The target is a co-chaperone DjlA N-terminal domain-containing protein from Donghicola, and the sequence used here may be just one domain of it.

Target sequence: MFASLKTLFAAPADAAPTYDSRTAVAALLVRAAKSEGTYSYDEIRAIDRSLARHFGLNVIEAMKLRAEGEKLERAEIDPQSMITAIRDALDPEERFGVLSGLWEVVLTSDTRTRGLDELLNSARRGFGIRRAESQIAREHALASM

The binder is a 78-residue minibinder with this starting sequence: MKKFKDMTKKELEKAAKEKEKEIEKLIDKKGKKVSEEKKNFVMGSFLSLLGYILKEGENEEADENFEEFKEWAKEELK

Here is the predicted structure of the unmutated complex.
């Protein structure tokens, strides 16, 4: 639960805009779900399940985190900013979990677009994950579905 | 009033439909004050919660989760 470190500084807000790394993860998953395809109820469920597993959240906490992620996703045009924030805040095992969550959204989508493939590959590279390890994350996502 | 955790699958499905109607009424009260995107967001979030209850077996806290969902939804629909 070290994702709460930024809340320790809530009383004295940072001078620059900041957001919780967990919110960045949620925003990235939302971006993947909205990328050139439908934003279906199945994708919303996949995001919530992934957030719950990765962060140890109950269903309501996961839903609330996704809601904050949707707000960030609408405000943040460049997904690289979200990817960088996640890379900087999360360790390699946590990043693997995020990539597995991205695969879950990809595998849930009705349509697989070039934009979605590019986002997935950008996240993989930004997290420092090799292609072979990404395939393991994909298999992990399939098993959780 | 029977708790979700004590319901059979058939009772759960009936209760879930009743809760869905309750959420639809909450959304409908807002009328044109709330965009269709926001209405779909709230309803989609509710269906995600229902998936946990009906498909994942997460019914021990379902009554509490539903009440917390309603408070969240009221805030989102402002």
């Amino acid at each position: 639960m070290f994702a709460s470190l930024k809340t320790l500084f809530a009383a004295p807000a940072d001078a620059a805009p900041t957001y919780d790394s967990r919110t960045a993860v949620a925003a990235l998953l939302v971006r993947a779900a909205k990328s050139e395809g439908t934003y279906s109820y199945d994708e919303i469920r996949a995001i919530d399940r992934s957030l719950a597993r990765h962060f140890g959240l109950n269903v309501i906490e996961a839903m609330k985190l996704r809601a904050e992620g949707e707000k960030l996703e609408r405000a943040e045009i460049d997904p690289q900013s979200m990817i960088t924030a996640i890379r900087d805040a999360l360790d390699p095992e946590e990043r693997f979990g995020v990539l597995s969550g991205l695969w879950e959204v990809v595998l849930t989508s009705d349509t697989r677009t070039r934009g979605l493939d590019e986002l997935l590959n950008s996240a993989r590279r930004g997290f420092g994950i090799r292609r072979a390890e990404s395939q393991i994350a994909r298999e992990h996502a399939l098993a959780s579905m | 009033m029977k708790k979700f955790k004590d319901m059979t699958k058939k009772e759960l499905e009936k209760a879930a439909k009743e809760k869905e109607k309750e959420i639809e009424k909450l959304i409908d009260k807002k009328g044109k004050k709330v965009s269709e995107e926001k209405k779909n967001f709230v309803m989609g979030s509710f269906l995600s919660l229902l998936g946990y209850i009906l498909k994942e077996g997460e019914n021990e806290e379902a009554d509490e989760n539903f009440e917390e969902f309603k408070e969240w939804a009221k805030e989102e629909l402002k």

The site is helical. Target residues Y41, I44, V59, I60, M63 and A67 offer nonpolar surface, among charged side chains that include R45, D48, R49, K64, R66, E70, K71 and R74. The binder meets this site with its second and third helices. Every structure here is a prediction, and every statement about binding is inferred from those predictions, with nothing measured. Each trial mutates the best design so far and is compared with it.

Trial 1 is G44Y/F69L. Binder G44, in helix 2, only grazes target Y41 and I44, while F69, in helix 3, rests against target M63. Predicted binding is reduced, and the variant has no reliable bound pose. Tyrosine may not fit where glycine sat, or leucine may be a poor substitute for the ring, but the pair cannot tell us which.

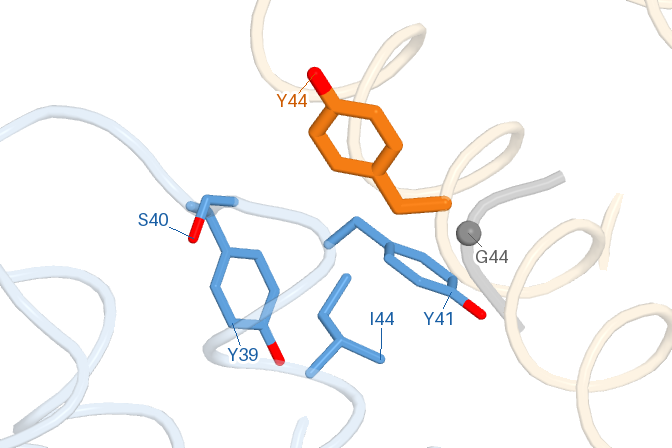
G44Y beside target Y39, S40, Y41 and I44, with the old side chain in gray, the new one in orange and target residues in blue. These views use one predicted model apiece and draw its polar contacts as dashes; some don't hold up in repeat predictions, and the text doesn't count them.

Trial 2, F69I, exchanges the aromatic ring on target M63 for a branched aliphatic side chain. Predicted affinity decreases, and the binder cannot be placed with confidence. Methionine often packs well against aromatic faces, so hydrophobicity alone may not be enough here.

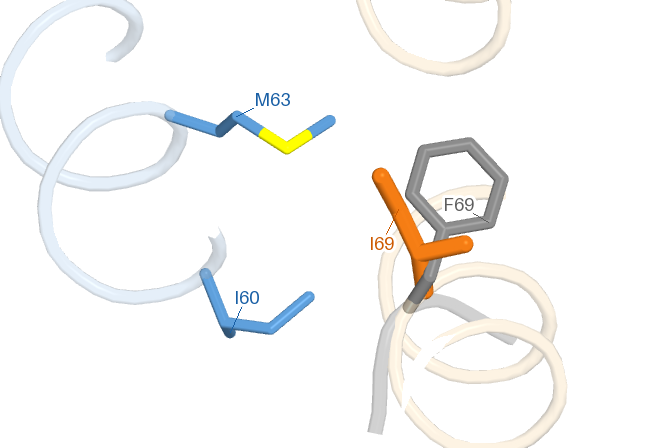
F69I with target I60 and M63.

Trial 3 makes F69L alone, again replacing the ring that touches target M63. The calculation disfavors it, and the pose is once more uncertain. Leucine is therefore harmful without G44Y, whose own effect stays unknown. Both aliphatic replacements probably lack the breadth of phenylalanine.

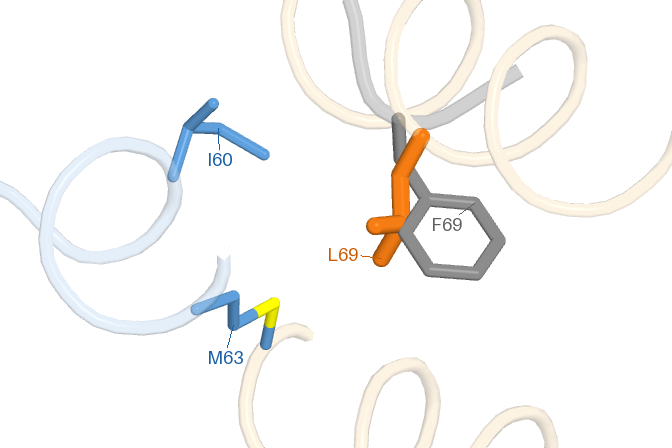
F69L near target I60 and M63.

In trial 4, L47I alters a helix 2 residue that lies against target Y41. Predicted binding is essentially unchanged, and the starting design is kept. Isoleucine makes the same contact, suggesting that the branching of the side chain matters little here.

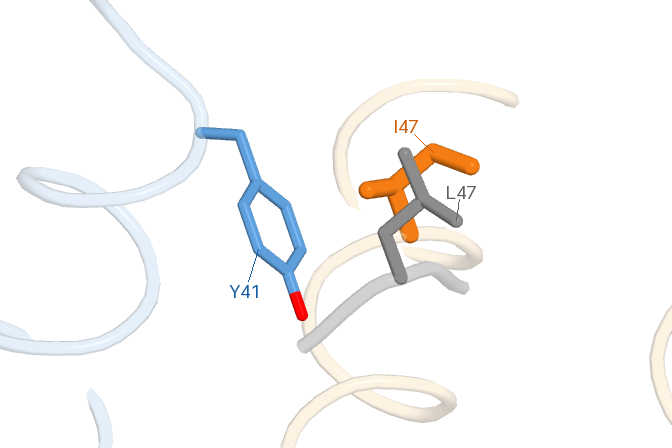
L47I next to target Y41.

Trial 5 is S48F/W72F. Binder S48 packs against target R45 and hydrogen-bonds to target D48, while W72, in helix 3, spreads over target M63, K64 and A67. The variant is a poorer predicted binder, and no dependable pose emerges. One mutation trades a hydroxyl for bulk beside a carboxylate and the other shrinks a broad ring, so either could be responsible.

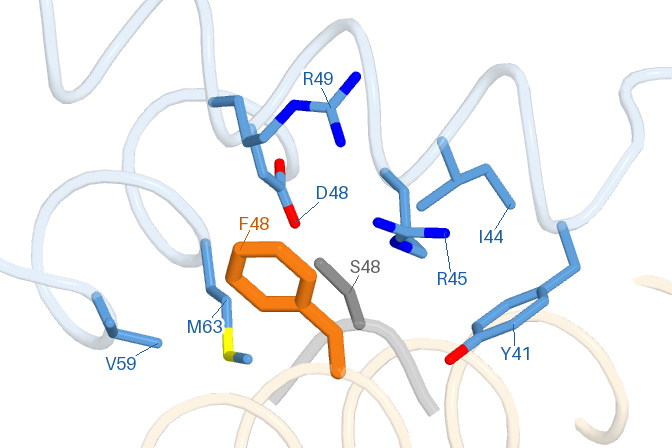
S48F among target Y41, I44, R45, D48, R49, V59 and M63.

Trial 6 combines L47H/E56D in helix 2. Binder L47 touches target Y41, and E56 makes only glancing contact with target R49. Predicted affinity increases, and both mutations are carried forward. H47 stays against target Y41, while D56 forms salt bridges with target R45 and R49. The shorter acid may hold its charge in a better place, although this trial cannot divide the credit.

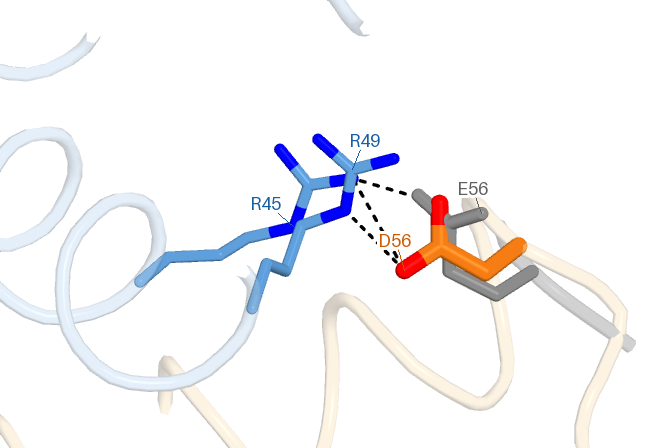
E56D with target R45 and R49.

Trial 7, L12Q, changes a helix 1 residue that has no persistent contact with the target. The calculation favors it, so Q12 joins the best design so far. Glutamine makes no lasting contact either. Elsewhere, binder Y52 loses its hydrogen bond to the backbone of target D48 and its packing on target R49, and binder N65 leaves target V59. These contacts do not explain the gain.

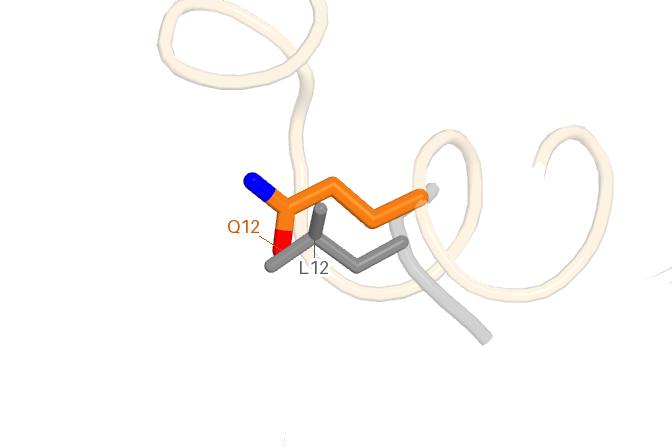
L12Q, with no target residue close enough to be drawn.

Trial 8 is H47L, which returns the residue facing target Y41 to its original identity. Predicted affinity decreases sharply. Leucine still touches the tyrosine, and binder N65 gains a contact with target I60, so the contacts give no clear reason. With D56 held constant, however, we learn that histidine matters in its own right, perhaps through its polarity or its ring.

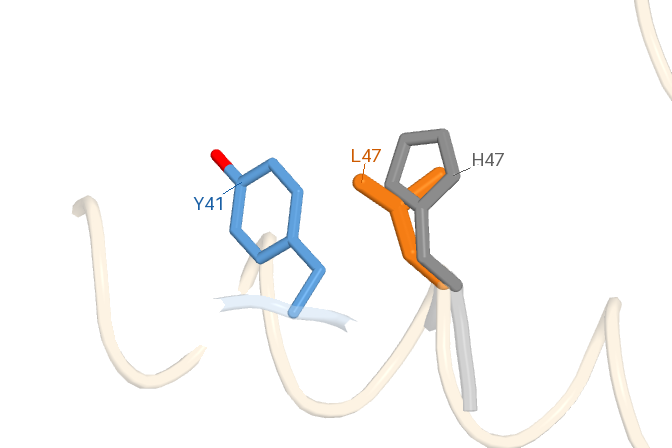
H47L against target Y41.

In trial 9, E37D shortens a helix 2 acid that just brushes target K34 and R74. Predicted binding is reduced. Aspartate has no steady partner on the target, and binder K55 also loses its packing on target R45. Glutamate's extra length is probably needed to reach the basic residues.

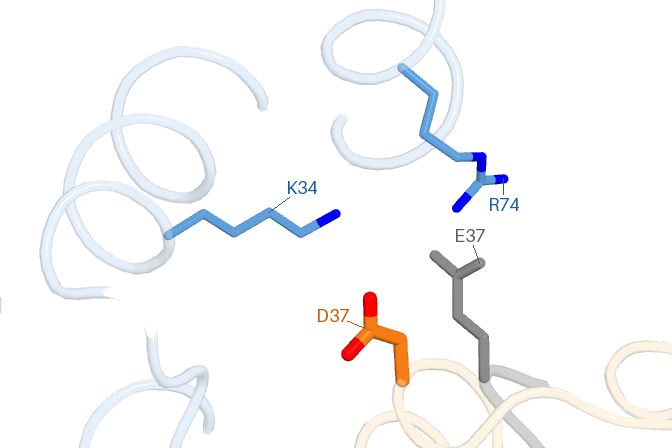
E37D with target K34 and R74.

Trial 10, Y52N, replaces the helix 2 ring that sits on target V59. The result is a poorer predicted binder. Asparagine still reaches the valine, but a small polar amide presumably covers that nonpolar surface less well.

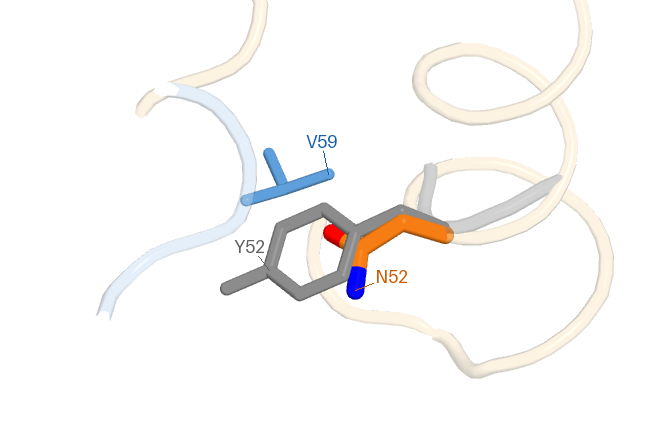
Y52N beside target V59.

Trial 11 is F41L, at a helix 2 position where the ring packs against target A67 and E70. Predicted affinity increases greatly, and L41 is carried forward. Leucine keeps the contact with target A67 and gives up the one with E70. It may fit the alanine more neatly without crowding a carboxylate, a reminder that more contact is not always better.

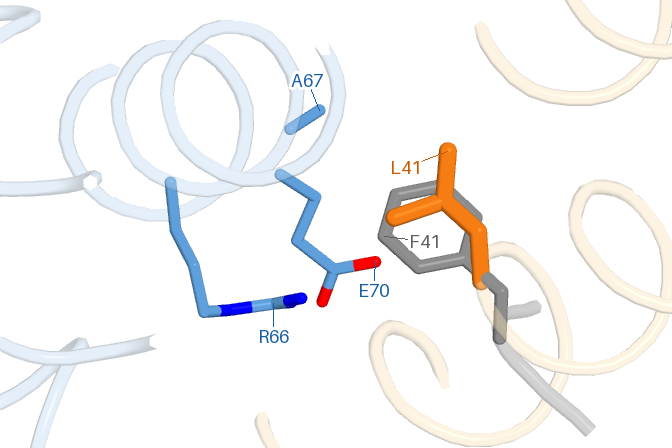
F41L near target R66, A67 and E70.

Trial 12, H47Q, swaps the imidazole lying against target Y41 for an amide. The calculation shows no real preference, and H47 stays. Glutamine maintains the contact. Since it matches histidine where leucine does not, polarity seems to matter more than aromaticity.

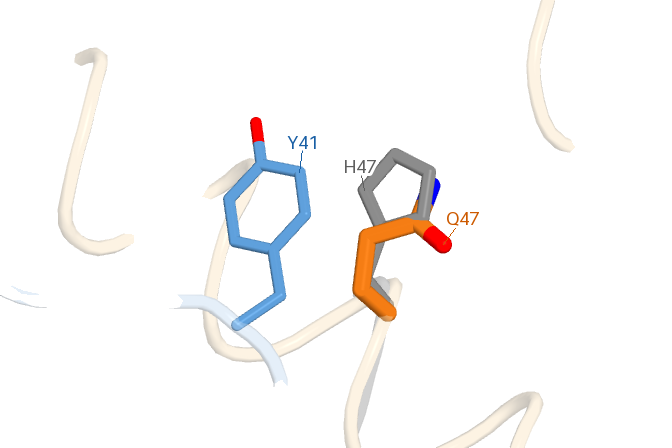
H47Q with target Y41.

In trial 13, E76T removes the helix 3 acid that forms a salt bridge with target K71. Predicted binding is about the same, and E76 is retained. Threonine has no lasting target contact, so the bridge appears to contribute little, as is common for ion pairs exposed to water.

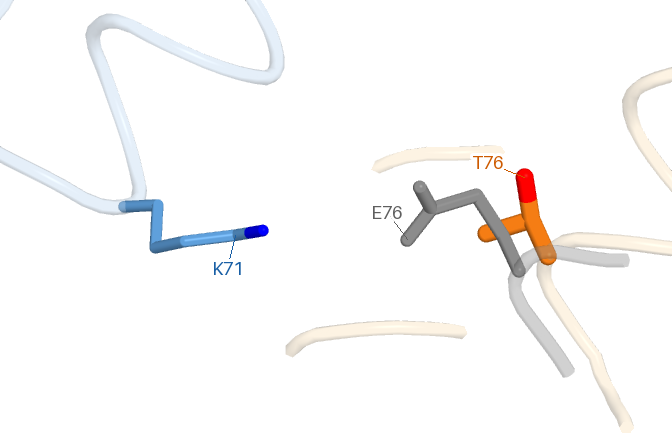
E76T near target K71.

Trial 14, G51Y, puts a large ring in helix 2 where glycine scarcely meets target R45. Predicted affinity decreases. The tyrosine packs against that arginine, but binder K55 loses its packing there and D56 loses its salt bridge to it. The new contact seems to displace more useful ones.

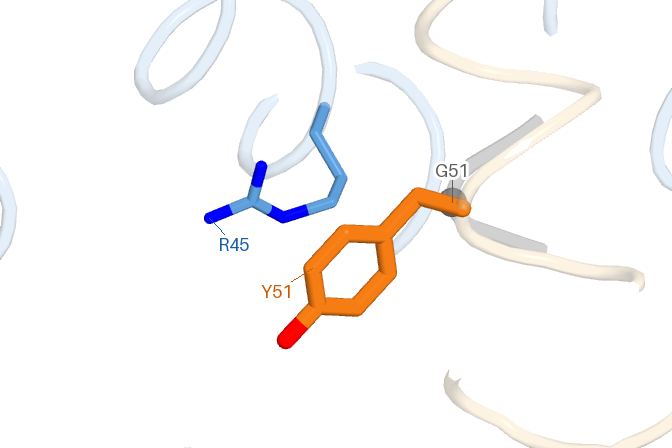
G51Y beside target R45.

Trial 15 is F69K, placing a charged, flexible side chain where the ring meets target M63. The calculation strongly disfavors it and yields no trustworthy pose. Like isoleucine and leucine, lysine lacks an aromatic face, and it may also pay for bringing a charge onto a nonpolar patch.

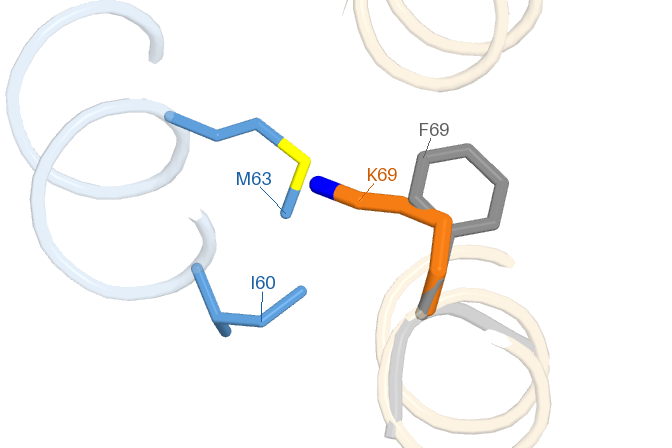
F69K laid onto the earlier design's pose, with target I60 and M63.

Trial 16 pairs G51S/E68D. Binder G51 lightly touches target R45, and E68, in helix 3, lies against target I60. Predicted binding is reduced. S51 packs against target R45 and hydrogen-bonds to it, D68 has no steady contact, and binder N65 now touches target I60. Lost reach at position 68 could explain the result, but so could a side chain at position 51.

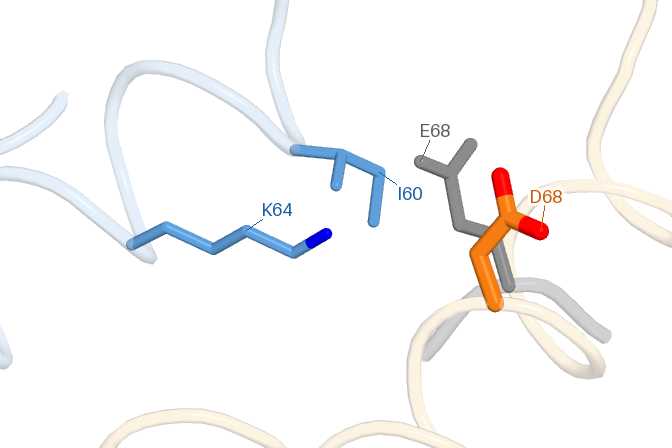
E68D with target I60 and K64.

Trial 17 is S45A/E76R. Binder S45, in helix 2, touches target M63 and hydrogen-bonds to target R66, while E76 pairs with target K71. This is a much poorer predicted binder, with no well-defined pose. The neutral result of E76T points toward the missing serine hydroxyl. However, arginine could repel target K71 in a way threonine cannot, so the blame remains unassigned.

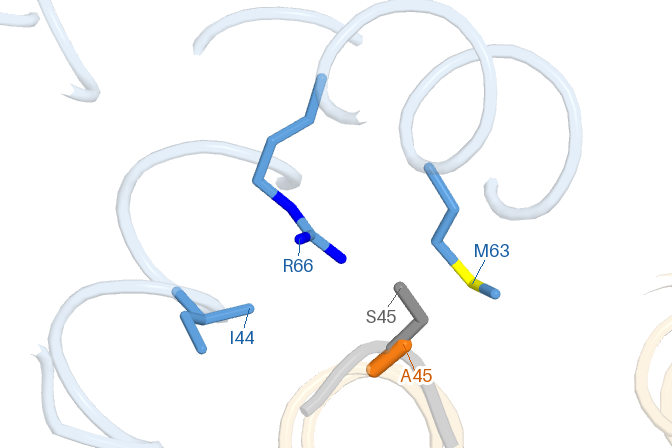
S45A near target I44, M63 and R66.

Trial 18 makes H47L at the contact with target Y41, now in the design that carries L41. Predicted affinity decreases. Leucine again keeps the contact, and the agreement between backgrounds supports the inference that a polar side chain suits this position.

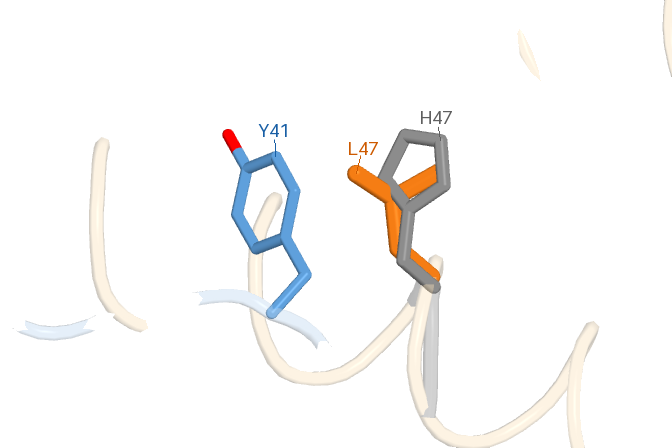
H47L next to target Y41.

Trial 19, S45R, replaces the serine that packs against target M63 and hydrogen-bonds to target R66. Predicted binding is greatly reduced, and the model finds no convincing placement. Arginine probably brings too much bulk and sets a positive charge beside target R66. Both substitutions tried here remove the hydroxyl, which is consistent with a role for its hydrogen bond.

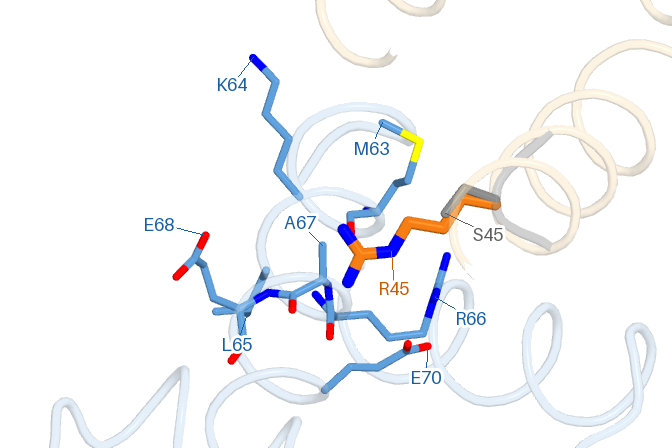
S45R laid onto the earlier design's pose, with target residues including M63, K64, R66, A67 and E70.

The best design overall comes from trial 11 and carries L12Q/F41L/L47H/E56D. It is a far better predicted binder than the start, and its interface is modelled with confidence.

Final sequence: MKKFKDMTKKEQEKAAKEKEKEIEKLIDKKGKKVSEEKKNLVMGSFHSLLGYILKDGENEEADENFEEFKEWAKEELK

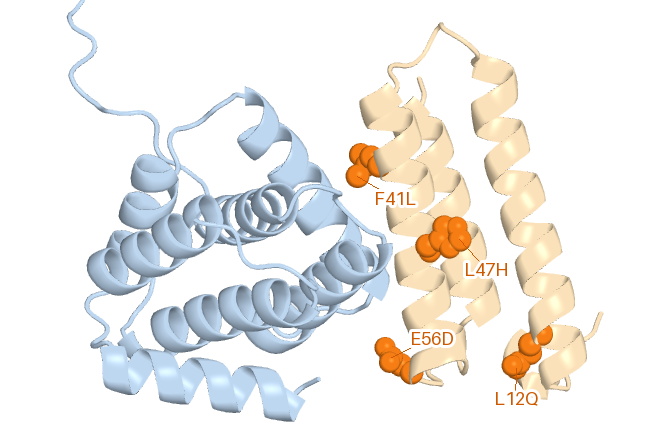
The whole final complex, with the target in pale blue, the binder in pale orange and the side chains that differ from the start as orange spheres.

On the target's nonpolar surface, the predictions favor an aromatic ring at binder position 69 against target M63, tyrosine over asparagine at 52 against target V59, and leucine over phenylalanine at 41 against target A67. Binder L49, W72 and E68 complete the packing on target V59, M63, K64 and I60, though none is tested alone.

Around that surface, they favor histidine or glutamine at binder position 47 beside target Y41, and the reach of glutamate at 37 toward target R74. The favored design keeps small hydroxyl side chains at 45 and 48 for hydrogen bonds to target R66 and D48. It also has aspartate at 56 between target R45 and R49, whose separate contribution is unknown. Away from the interface, glutamine is preferred to leucine at 12 for reasons that remain unclear.

The predictions argue against aliphatic or charged replacements for binder F69, arginine at 45, a return to leucine at 47, and bulk at 51, where glycine appears to leave room for target R45. The salt bridge from binder E76 to target K71 looks dispensable, but reversing that charge has not been shown to be harmless.